Q: What chemical problem does this site on bacterial methylated-DNA--protein-cysteine methyltransferase pose for a binder?

A: It mixes aromatic and small nonpolar side chains with arginines and polar amides. A binder has to cover the greasy surface while leaving the charged and polar groups with partners or access to water. All the structures and binding effects here are computed estimates, untested by experiment.

Q: The target sequence is: MTVPNLFEQVYGLVRQVPSGRVVTYGQVAWALGRPRIARQVGWAMRACPNDVPWHRVVNGQGRLSTRPKIGNVNPQRMLLEAEGVHFELDGRIDLVVYGWDGWQQG

The starting design, a 94-residue minibinder, is: MSKEELKREIRKALREYEKDMKRKVKEVKENPKVSPEDLMEILNEVLKFLEIKGIAEAEIDDMDIEELEFMLEGIKAMHKRLRRMYREIMERAQ

The two are predicted to dock like this:
Amino acid sequence: MTVPNLFEQVYGLVRQVPSGRVVTYGQVAWALGRPRIARQVGWAMRACPNDVPWHRVVNGQGRLSTRPKIGNVNPQRMLLEAEGVHFELDGRIDLVVYGWDGWQQG
Amino acid sequence: MSKEELKREIRKALREYEKDMKRKVKEVKENPKVSPEDLMEILNEVLKFLEIKGIAEAEIDDMDIEELEFMLEGIKAMHKRLRRMYREIMERAQ
Repeated sequence: MTVPNLFEQVYGLVRQVPSGRVVTYGQVAWALGRPRIARQVGWAMRACPNDVPWHRVVNGQGRLSTRPKIGNVNPQRMLLEAEGVHFELDGRIDLVVYGWDGWQQG
Repeated sequence: MSKEELKREIRKALREYEKDMKRKVKEVKENPKVSPEDLMEILNEVLKFLEIKGIAEAEIDDMDIEELEFMLEGIKAMHKRLRRMYREIMERAQ
């Protein structure tokens, strides 16, 4: 019997984040009981399977990753806007409004 | 493992993935029975690997042991996923 590796455990948590909500890299790390791996959560999001809603993971300031854009388009922003997430003028997401804390309920 | 052993294993895992990926992508691209959707799937997988390779090449000497272990585990998991994806694509293309 095998225990899921850390990448798979991260993916499992992120799959639970509902449409229109976001979590931070730190929240994912804390939900795993590993508060120091937020950076590695970021690596996992860049390498994740297609069914993982990586776009719903943002930094602690509510800002998106600085990944290269395609034609001045940030795909993470487009995906979140399609889910009803509003961006502030400075490009941040209001984590009070859109932050999700569902793992803490379990 | 020591940091230096982990770095060597990471570099080895990256090379093994890249060699295997180049062969598999070529075979998929040259098979006329592979759907455009399946070709896009494996090419997207390649893009994910290139992101991880770039992180490793830029940062490996600054990673601590936990980060190195996570990176190595991740590369190996990506390689298993590539092999599974390739097998499934080629089975559908028969």

Each mutant is built on the running best, initially this design. Binder Glu51, in helix 2, forms a salt bridge with target Arg46. Is Glu51Arg predicted to bind better, worse or the same?

A: Worse, so the starting design stays. Arg51 hydrogen-bonds to the backbone of target Arg46, but the salt bridge is gone. Putting a positive charge beside an arginine probably costs more than the new bond returns.

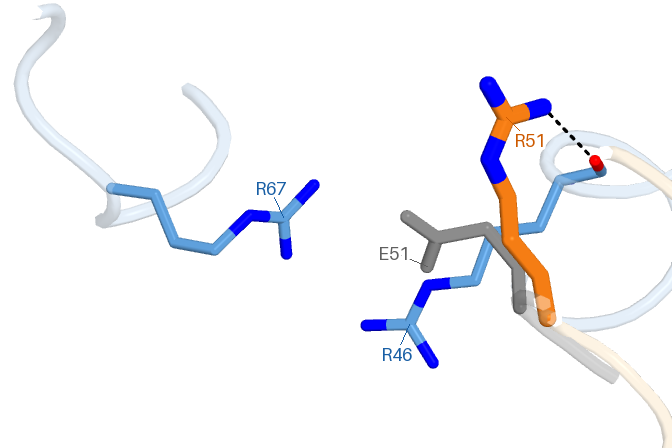
Glu51Arg is shown near target Arg46 and Arg67, with the old side chain gray, the new one orange and target residues blue. The close-ups each come from a single predicted structure, whose polar contacts are dashed; the text counts only contacts that most of the models share.

Q: Binder Ile55, in helix 2, rests on target Trp43, and binder Glu73, in helix 3, on target Asn5. Does Ile55Val with Glu73Leu weaken or strengthen the modelled grip?

A: It weakens it, and neither is kept. Val55 still meets target Trp43, while Leu73 lies against target Phe7. Either the smaller side chain or the lost carboxylate could be responsible.

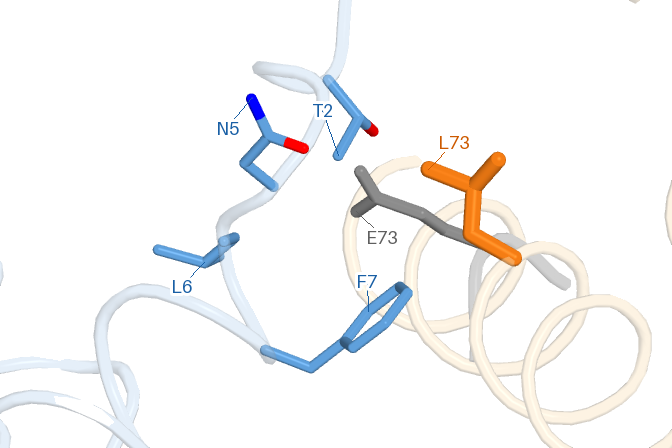
Glu73Leu is shown with target Asn5, Leu6 and Phe7.

Q: In helix 3, binder Glu67 forms a salt bridge with target Arg39 and touches Gln40 and Trp43, while binder Ala77 has no steady contact. Is Glu67Ala with Ala77Leu an upgrade?

A: Yes, it is a predicted upgrade and becomes the running best. Ala67 retains only the contact with target Gln40, while Leu77 reaches target Asn5, Phe7, Glu8 and Tyr11. Binder Glu66 and Phe70 also pick up target Ile37. The helix may settle more favorably, but neither mutation can be credited alone.

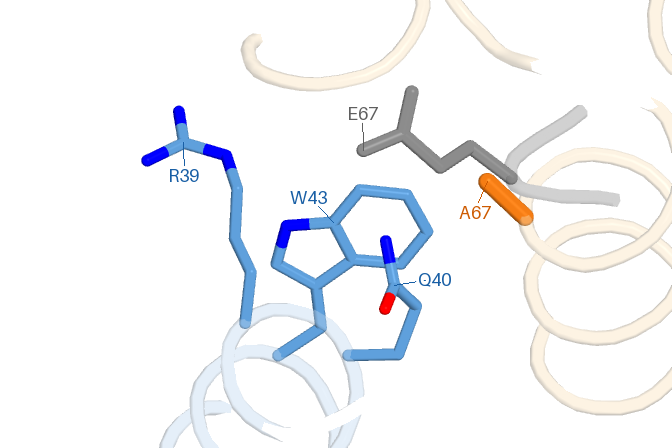
Glu67Ala is shown with target Arg39, Gln40 and Trp43.

Q: Binder Gly74, in helix 3, only grazes target Asn5 and Phe7. True or false: Gly74Leu would boost affinity.

A: True, predicted affinity goes up, and the mutation is carried forward. Leu74 nestles against target Phe7, Trp43 and Ala47. It likely fills nonpolar space that glycine leaves empty, and leucine also favors a helix more than glycine does.

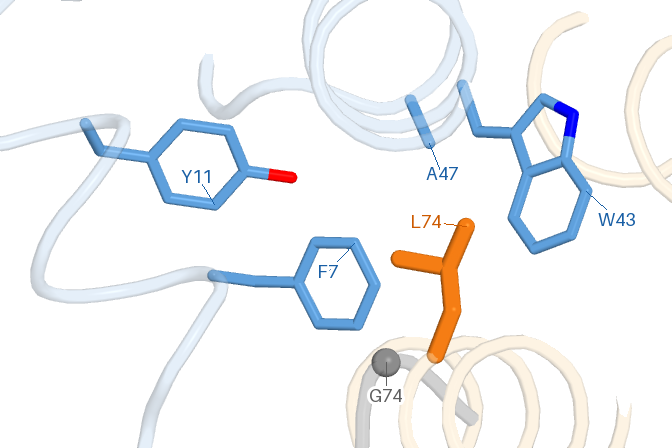
Gly74Leu is shown with target Phe7, Tyr11, Trp43 and Ala47.

Q: Binder Ala67 now just brushes target Gln40 and Trp43. Is Ala67Gln better, worse or the same as the running best?

A: About the same in the predictions, so alanine stays. Gln67 only skims target Arg39, Gln40 and Trp43, apparently finding no firm partner for its amide.

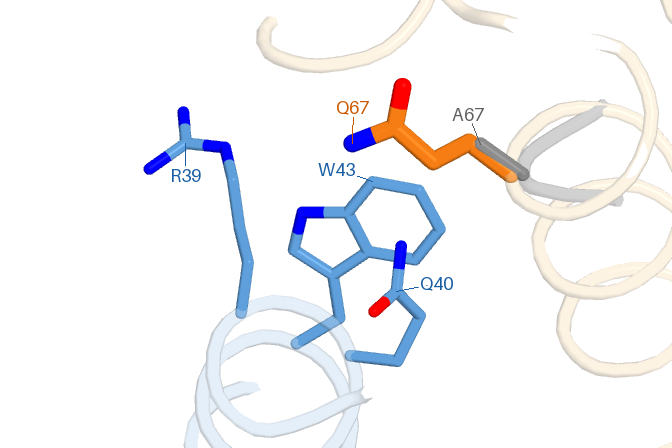
Ala67Gln is shown with target Arg39, Gln40 and Trp43.

Q: Binder Lys48, in helix 2, lies on target Ala47 and hydrogen-bonds to Asn50 and the Cys48 backbone. Binder Met63, in a loop, touches target Trp43. Does Lys48Glu with Met63Tyr loosen or tighten the grip?

A: It greatly loosens the predicted grip, and both are dropped. The binder shifts, with Glu48 pairing with target Arg46 and Arg67 and Tyr63 still on target Trp43. Binder Ile52 and Leu74 both lose target Ala47. The charge reversal may pull the binder out of place, though the tyrosine could contribute.

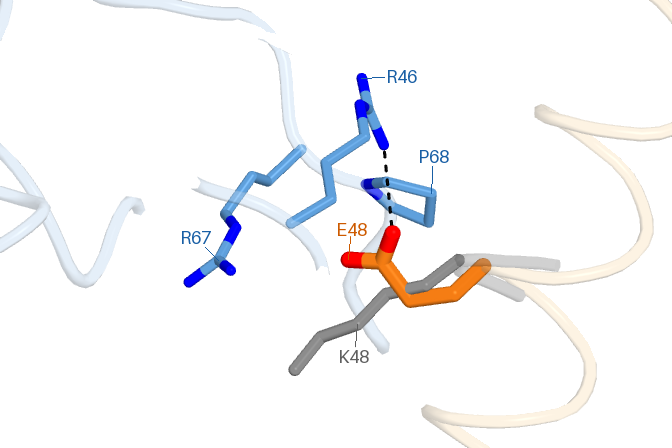
Lys48Glu is shown with target Arg46, Arg67 and Pro68, with the old binder laid onto the new pose.

Q: Binder Glu59, in helix 2, forms a salt bridge with target Arg39. Binder Glu73 now hydrogen-bonds to the backbone of target Leu6 and touches Phe7. Is Glu59Asn with Glu73Trp an upgrade?

A: No, it is a large predicted downgrade and is not kept. Asn59 hardly reaches target Arg39, and Trp73 lies on target Pro4 and Phe7 without the hydrogen bond. Losing either polar interaction might explain the drop, as might the bulk of tryptophan.

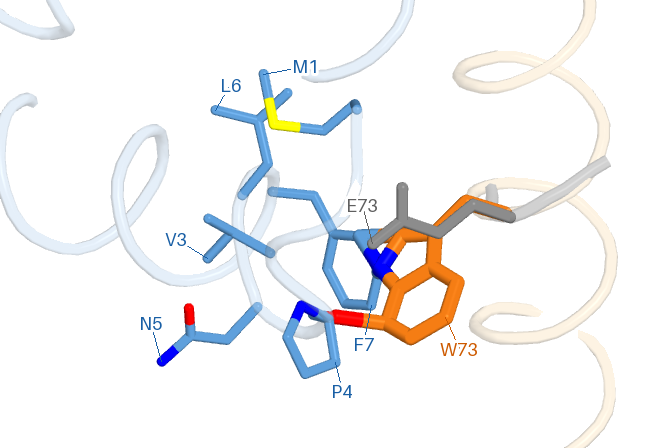
Glu73Trp is shown with target Pro4, Leu6 and Phe7.

Q: True or false: Glu73Asp, which shortens that binder side chain beside target Leu6 and Phe7, would raise affinity.

A: False; computed affinity goes down, so glutamate stays. Asp73 loses the hydrogen bond and scarcely meets target Phe7. Since the charge is unchanged, reach seems to matter.

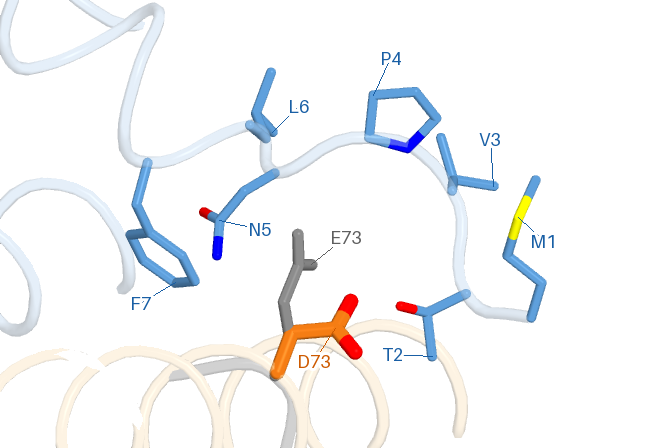
Glu73Asp is shown with target Asn5, Leu6 and Phe7.

Q: Glu73Phe puts a ring in place of the same binder glutamate, next to target Leu6 and Phe7. Is that better, worse or the same?

A: Far worse by prediction, and it is discarded. Phe73 contacts target Val3, Pro4 and Phe7 but cannot make the hydrogen bond, and binder Arg81 loses target Pro49. Added nonpolar contact appears to be a poor substitute for a long, flexible polar side chain here.

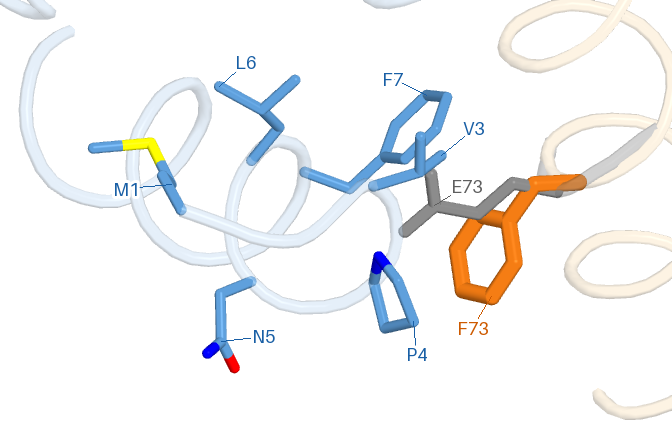
Glu73Phe is shown with target Val3, Pro4, Leu6 and Phe7.

Q: In helix 3, binder Phe70 touches target Leu6, Phe7, Arg34, Ile37 and Gln40. Binder Arg81 hydrogen-bonds to the backbone of target Ala47 and rests on Pro49. Does Phe70Thr with Arg81Leu weaken or strengthen the grip?

A: It sharply weakens the modelled grip, so neither is kept. Thr70 reaches only target Leu6 and Phe7, and Leu81 keeps target Pro49 but loses the hydrogen bond. Both losses plausibly hurt, though their shares cannot be separated.

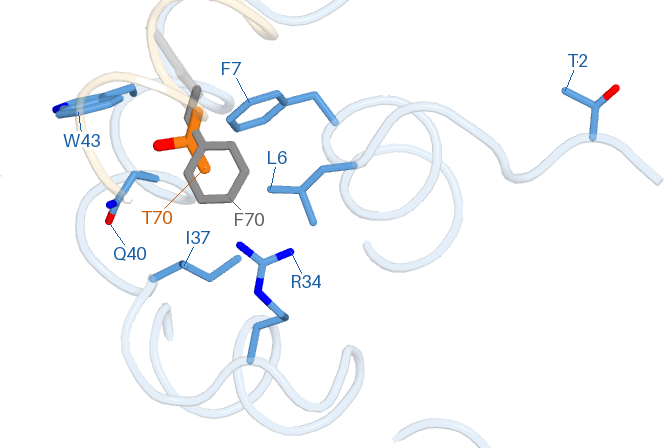
Phe70Thr is shown with target Leu6, Phe7, Arg34, Ile37 and Gln40.

Q: Binder Glu66, in helix 3, forms a salt bridge with target Arg34, and binder Leu74 sits against target Phe7, Trp43 and Ala47. Is Glu66Phe with Leu74Phe an upgrade?

A: No, it is a steep predicted downgrade, and the running best stands. Phe66 trades the salt bridge for contact with target Ile37, while Phe74 adds target Ala44 to the leucine's partners. The lost charge pair, crowding by the larger ring at 74, or both may be at fault.

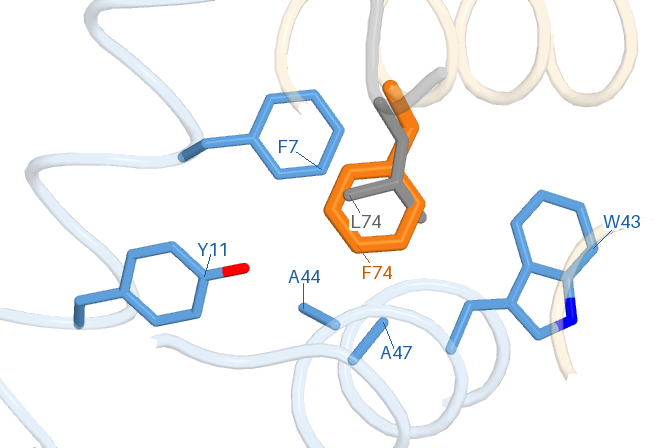
Leu74Phe is shown with target Phe7, Trp43, Ala44 and Ala47.

Q: Binder Leu77 now makes only glancing contact with target Phe7, Glu8 and Tyr11. True or false: Leu77Gly would boost affinity.

A: True, expected affinity rises, and this mutant becomes the running best. Gly77 merely grazes target Phe7, but binder Ala67 gains target Trp43, and binder Phe70 gains target Trp43 and Ala44. Removing bulk may let helix 3 sit closer to the tryptophan. Binder Glu73 loses its bond to target Leu6, so that bond alone is unlikely to explain the preference for glutamate.

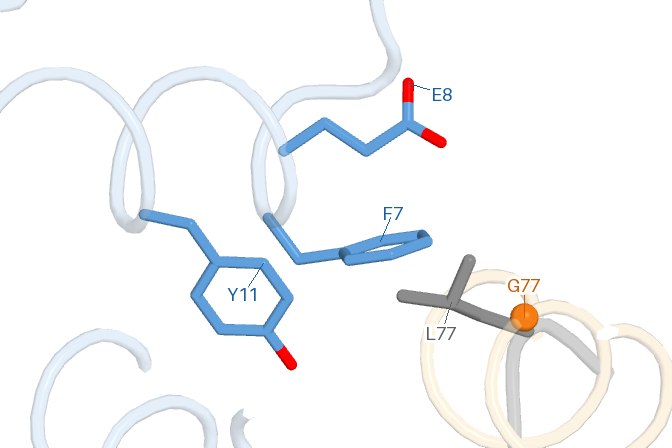
Leu77Gly is shown with target Phe7, Glu8 and Tyr11.

Q: Binder Lys3, in helix 1, has no lasting contact with the target. Is Lys3Arg better, worse or the same?

A: Predicted binding is about the same, and lysine stays. Arg3 makes no steady contact either, as might be expected of a conservative swap away from the interface.

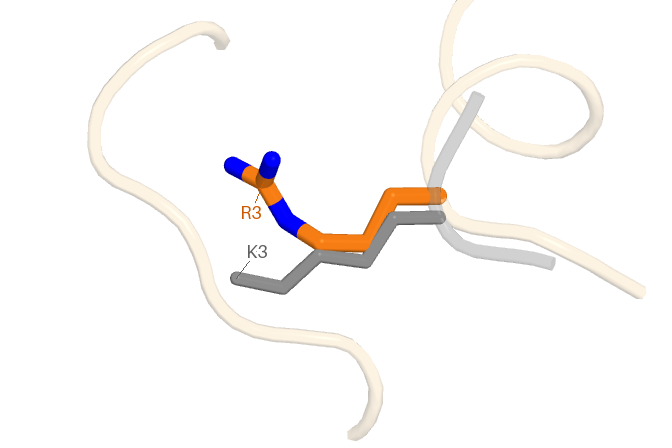
Lys3Arg is shown with no target residue near enough to draw.

Q: Binder Met63 leans on target Trp43 from its loop. Does Met63Gln weaken or strengthen the grip?

A: Neither; the computed grip is essentially unchanged, and methionine stays. Gln63 still touches target Trp43, although binder Ile52 and Phe70 lose contact with that ring. Glutamine's similar length may let it stand in for methionine.

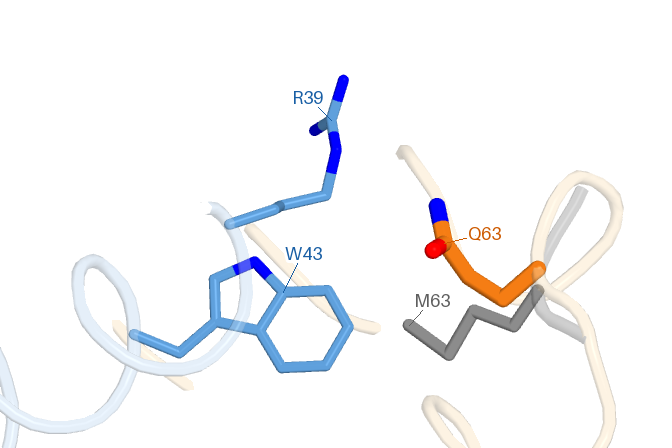
Met63Gln is shown with target Arg39 and Trp43.

Q: Binder Ile52, in helix 2, presses against target Trp43 and Ala47. Is Ile52Asp an upgrade?

A: No, it is a severe predicted downgrade and is dropped. The mutant cannot be placed reliably on the target, so its contacts are unknown. Burying a carboxylate against a nonpolar patch is probably too costly.

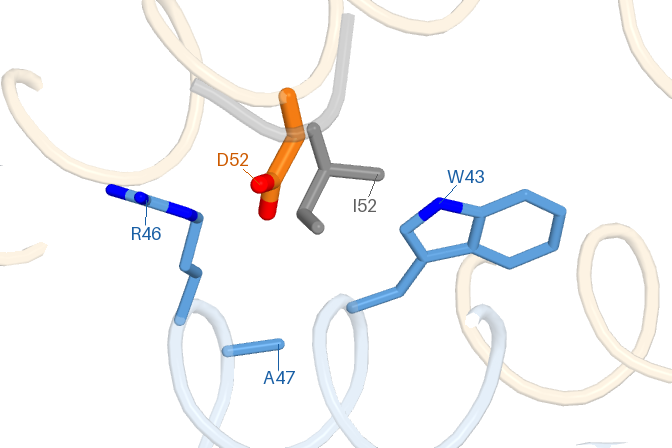
Ile52Asp is shown with target Trp43, Arg46 and Ala47, with the mutant laid onto the earlier design's pose.

Q: Binder Glu41 and Leu50, both in helix 2, lack steady target contacts. True or false: Glu41Asn with Leu50Tyr would raise affinity.

A: False; predicted affinity stays about level, and neither is kept. Asn41 just brushes target Asn50 and Tyr50 finds no stable partner, so both seem peripheral.

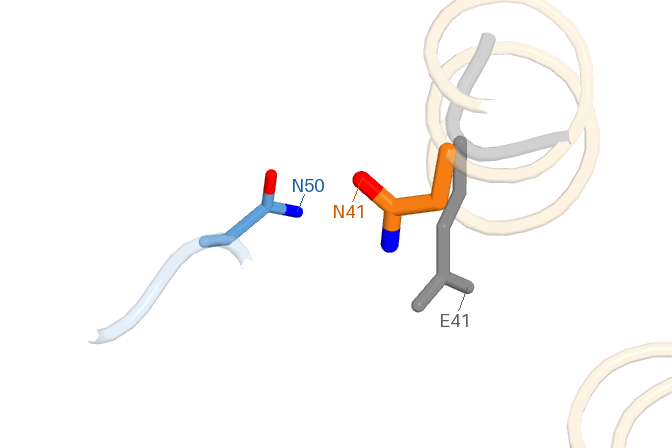
Glu41Asn is shown with target Asn50.

Q: Binder Asn44, in helix 2, hydrogen-bonds to target Asn50. Is Asn44Asp better, worse or the same?

A: About the same as modelled, so asparagine stays. Asp44 makes only faint contact with target Asn50, suggesting that the hydrogen bond contributes little.

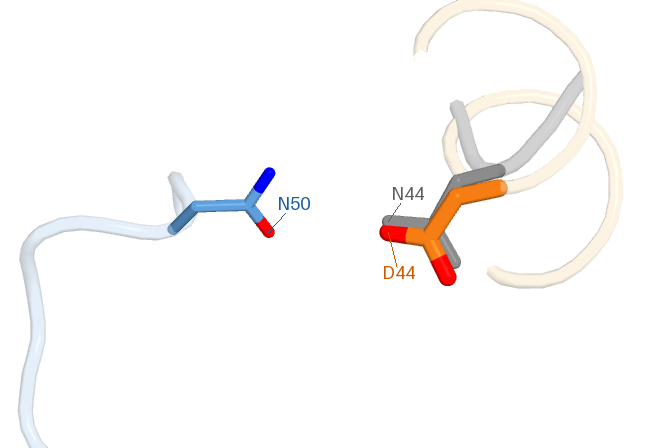
Asn44Asp is shown with target Asn50.

Q: Which design is best overall?

A: The one carrying Glu67Ala, Gly74Leu and Ala77Gly, the last reached by way of leucine. It is predicted to bind far better than the start, with a confidently modelled interface.

Its sequence is: MSKEELKREIRKALREYEKDMKRKVKEVKENPKVSPEDLMEILNEVLKFLEIKGIAEAEIDDMDIEALEFMLELIKGMHKRLRRMYREIMERAQ

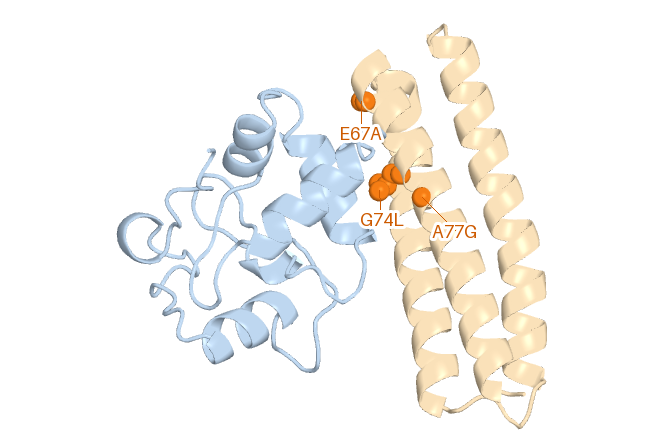
The final complex is shown with the target pale blue, the binder pale orange and side chains that differ from the start as orange spheres.

Q: What does this target want from a binder?

A: The predictions favor a close nonpolar fit over target Phe7, Trp43, Ala44 and Ala47. Binder Ile52, Phe70 and Leu74 supply it, supported by Ile55, Met71 and Met78. Size matters by position: leucine beats glycine at binder position 74, but with that leucine present, glycine beats leucine at 77. Binder positions 63 and 67 tolerate glutamine, and 44 tolerates aspartate.

Around that core, the favored design keeps long charged side chains. Binder Glu51 and Glu66 pair with target Arg46 and Arg34, binder Lys48 and Arg81 bond to the target backbone, and binder Glu73 lies beside target Phe7. The evidence for binder positions 48, 66, 70 and 81 is less direct, because each changes only alongside another.

The predictions argue against a carboxylate at binder position 52, a positive charge at 51, and a shorter acid or an aromatic ring at 73, even where the ring touches more of the target.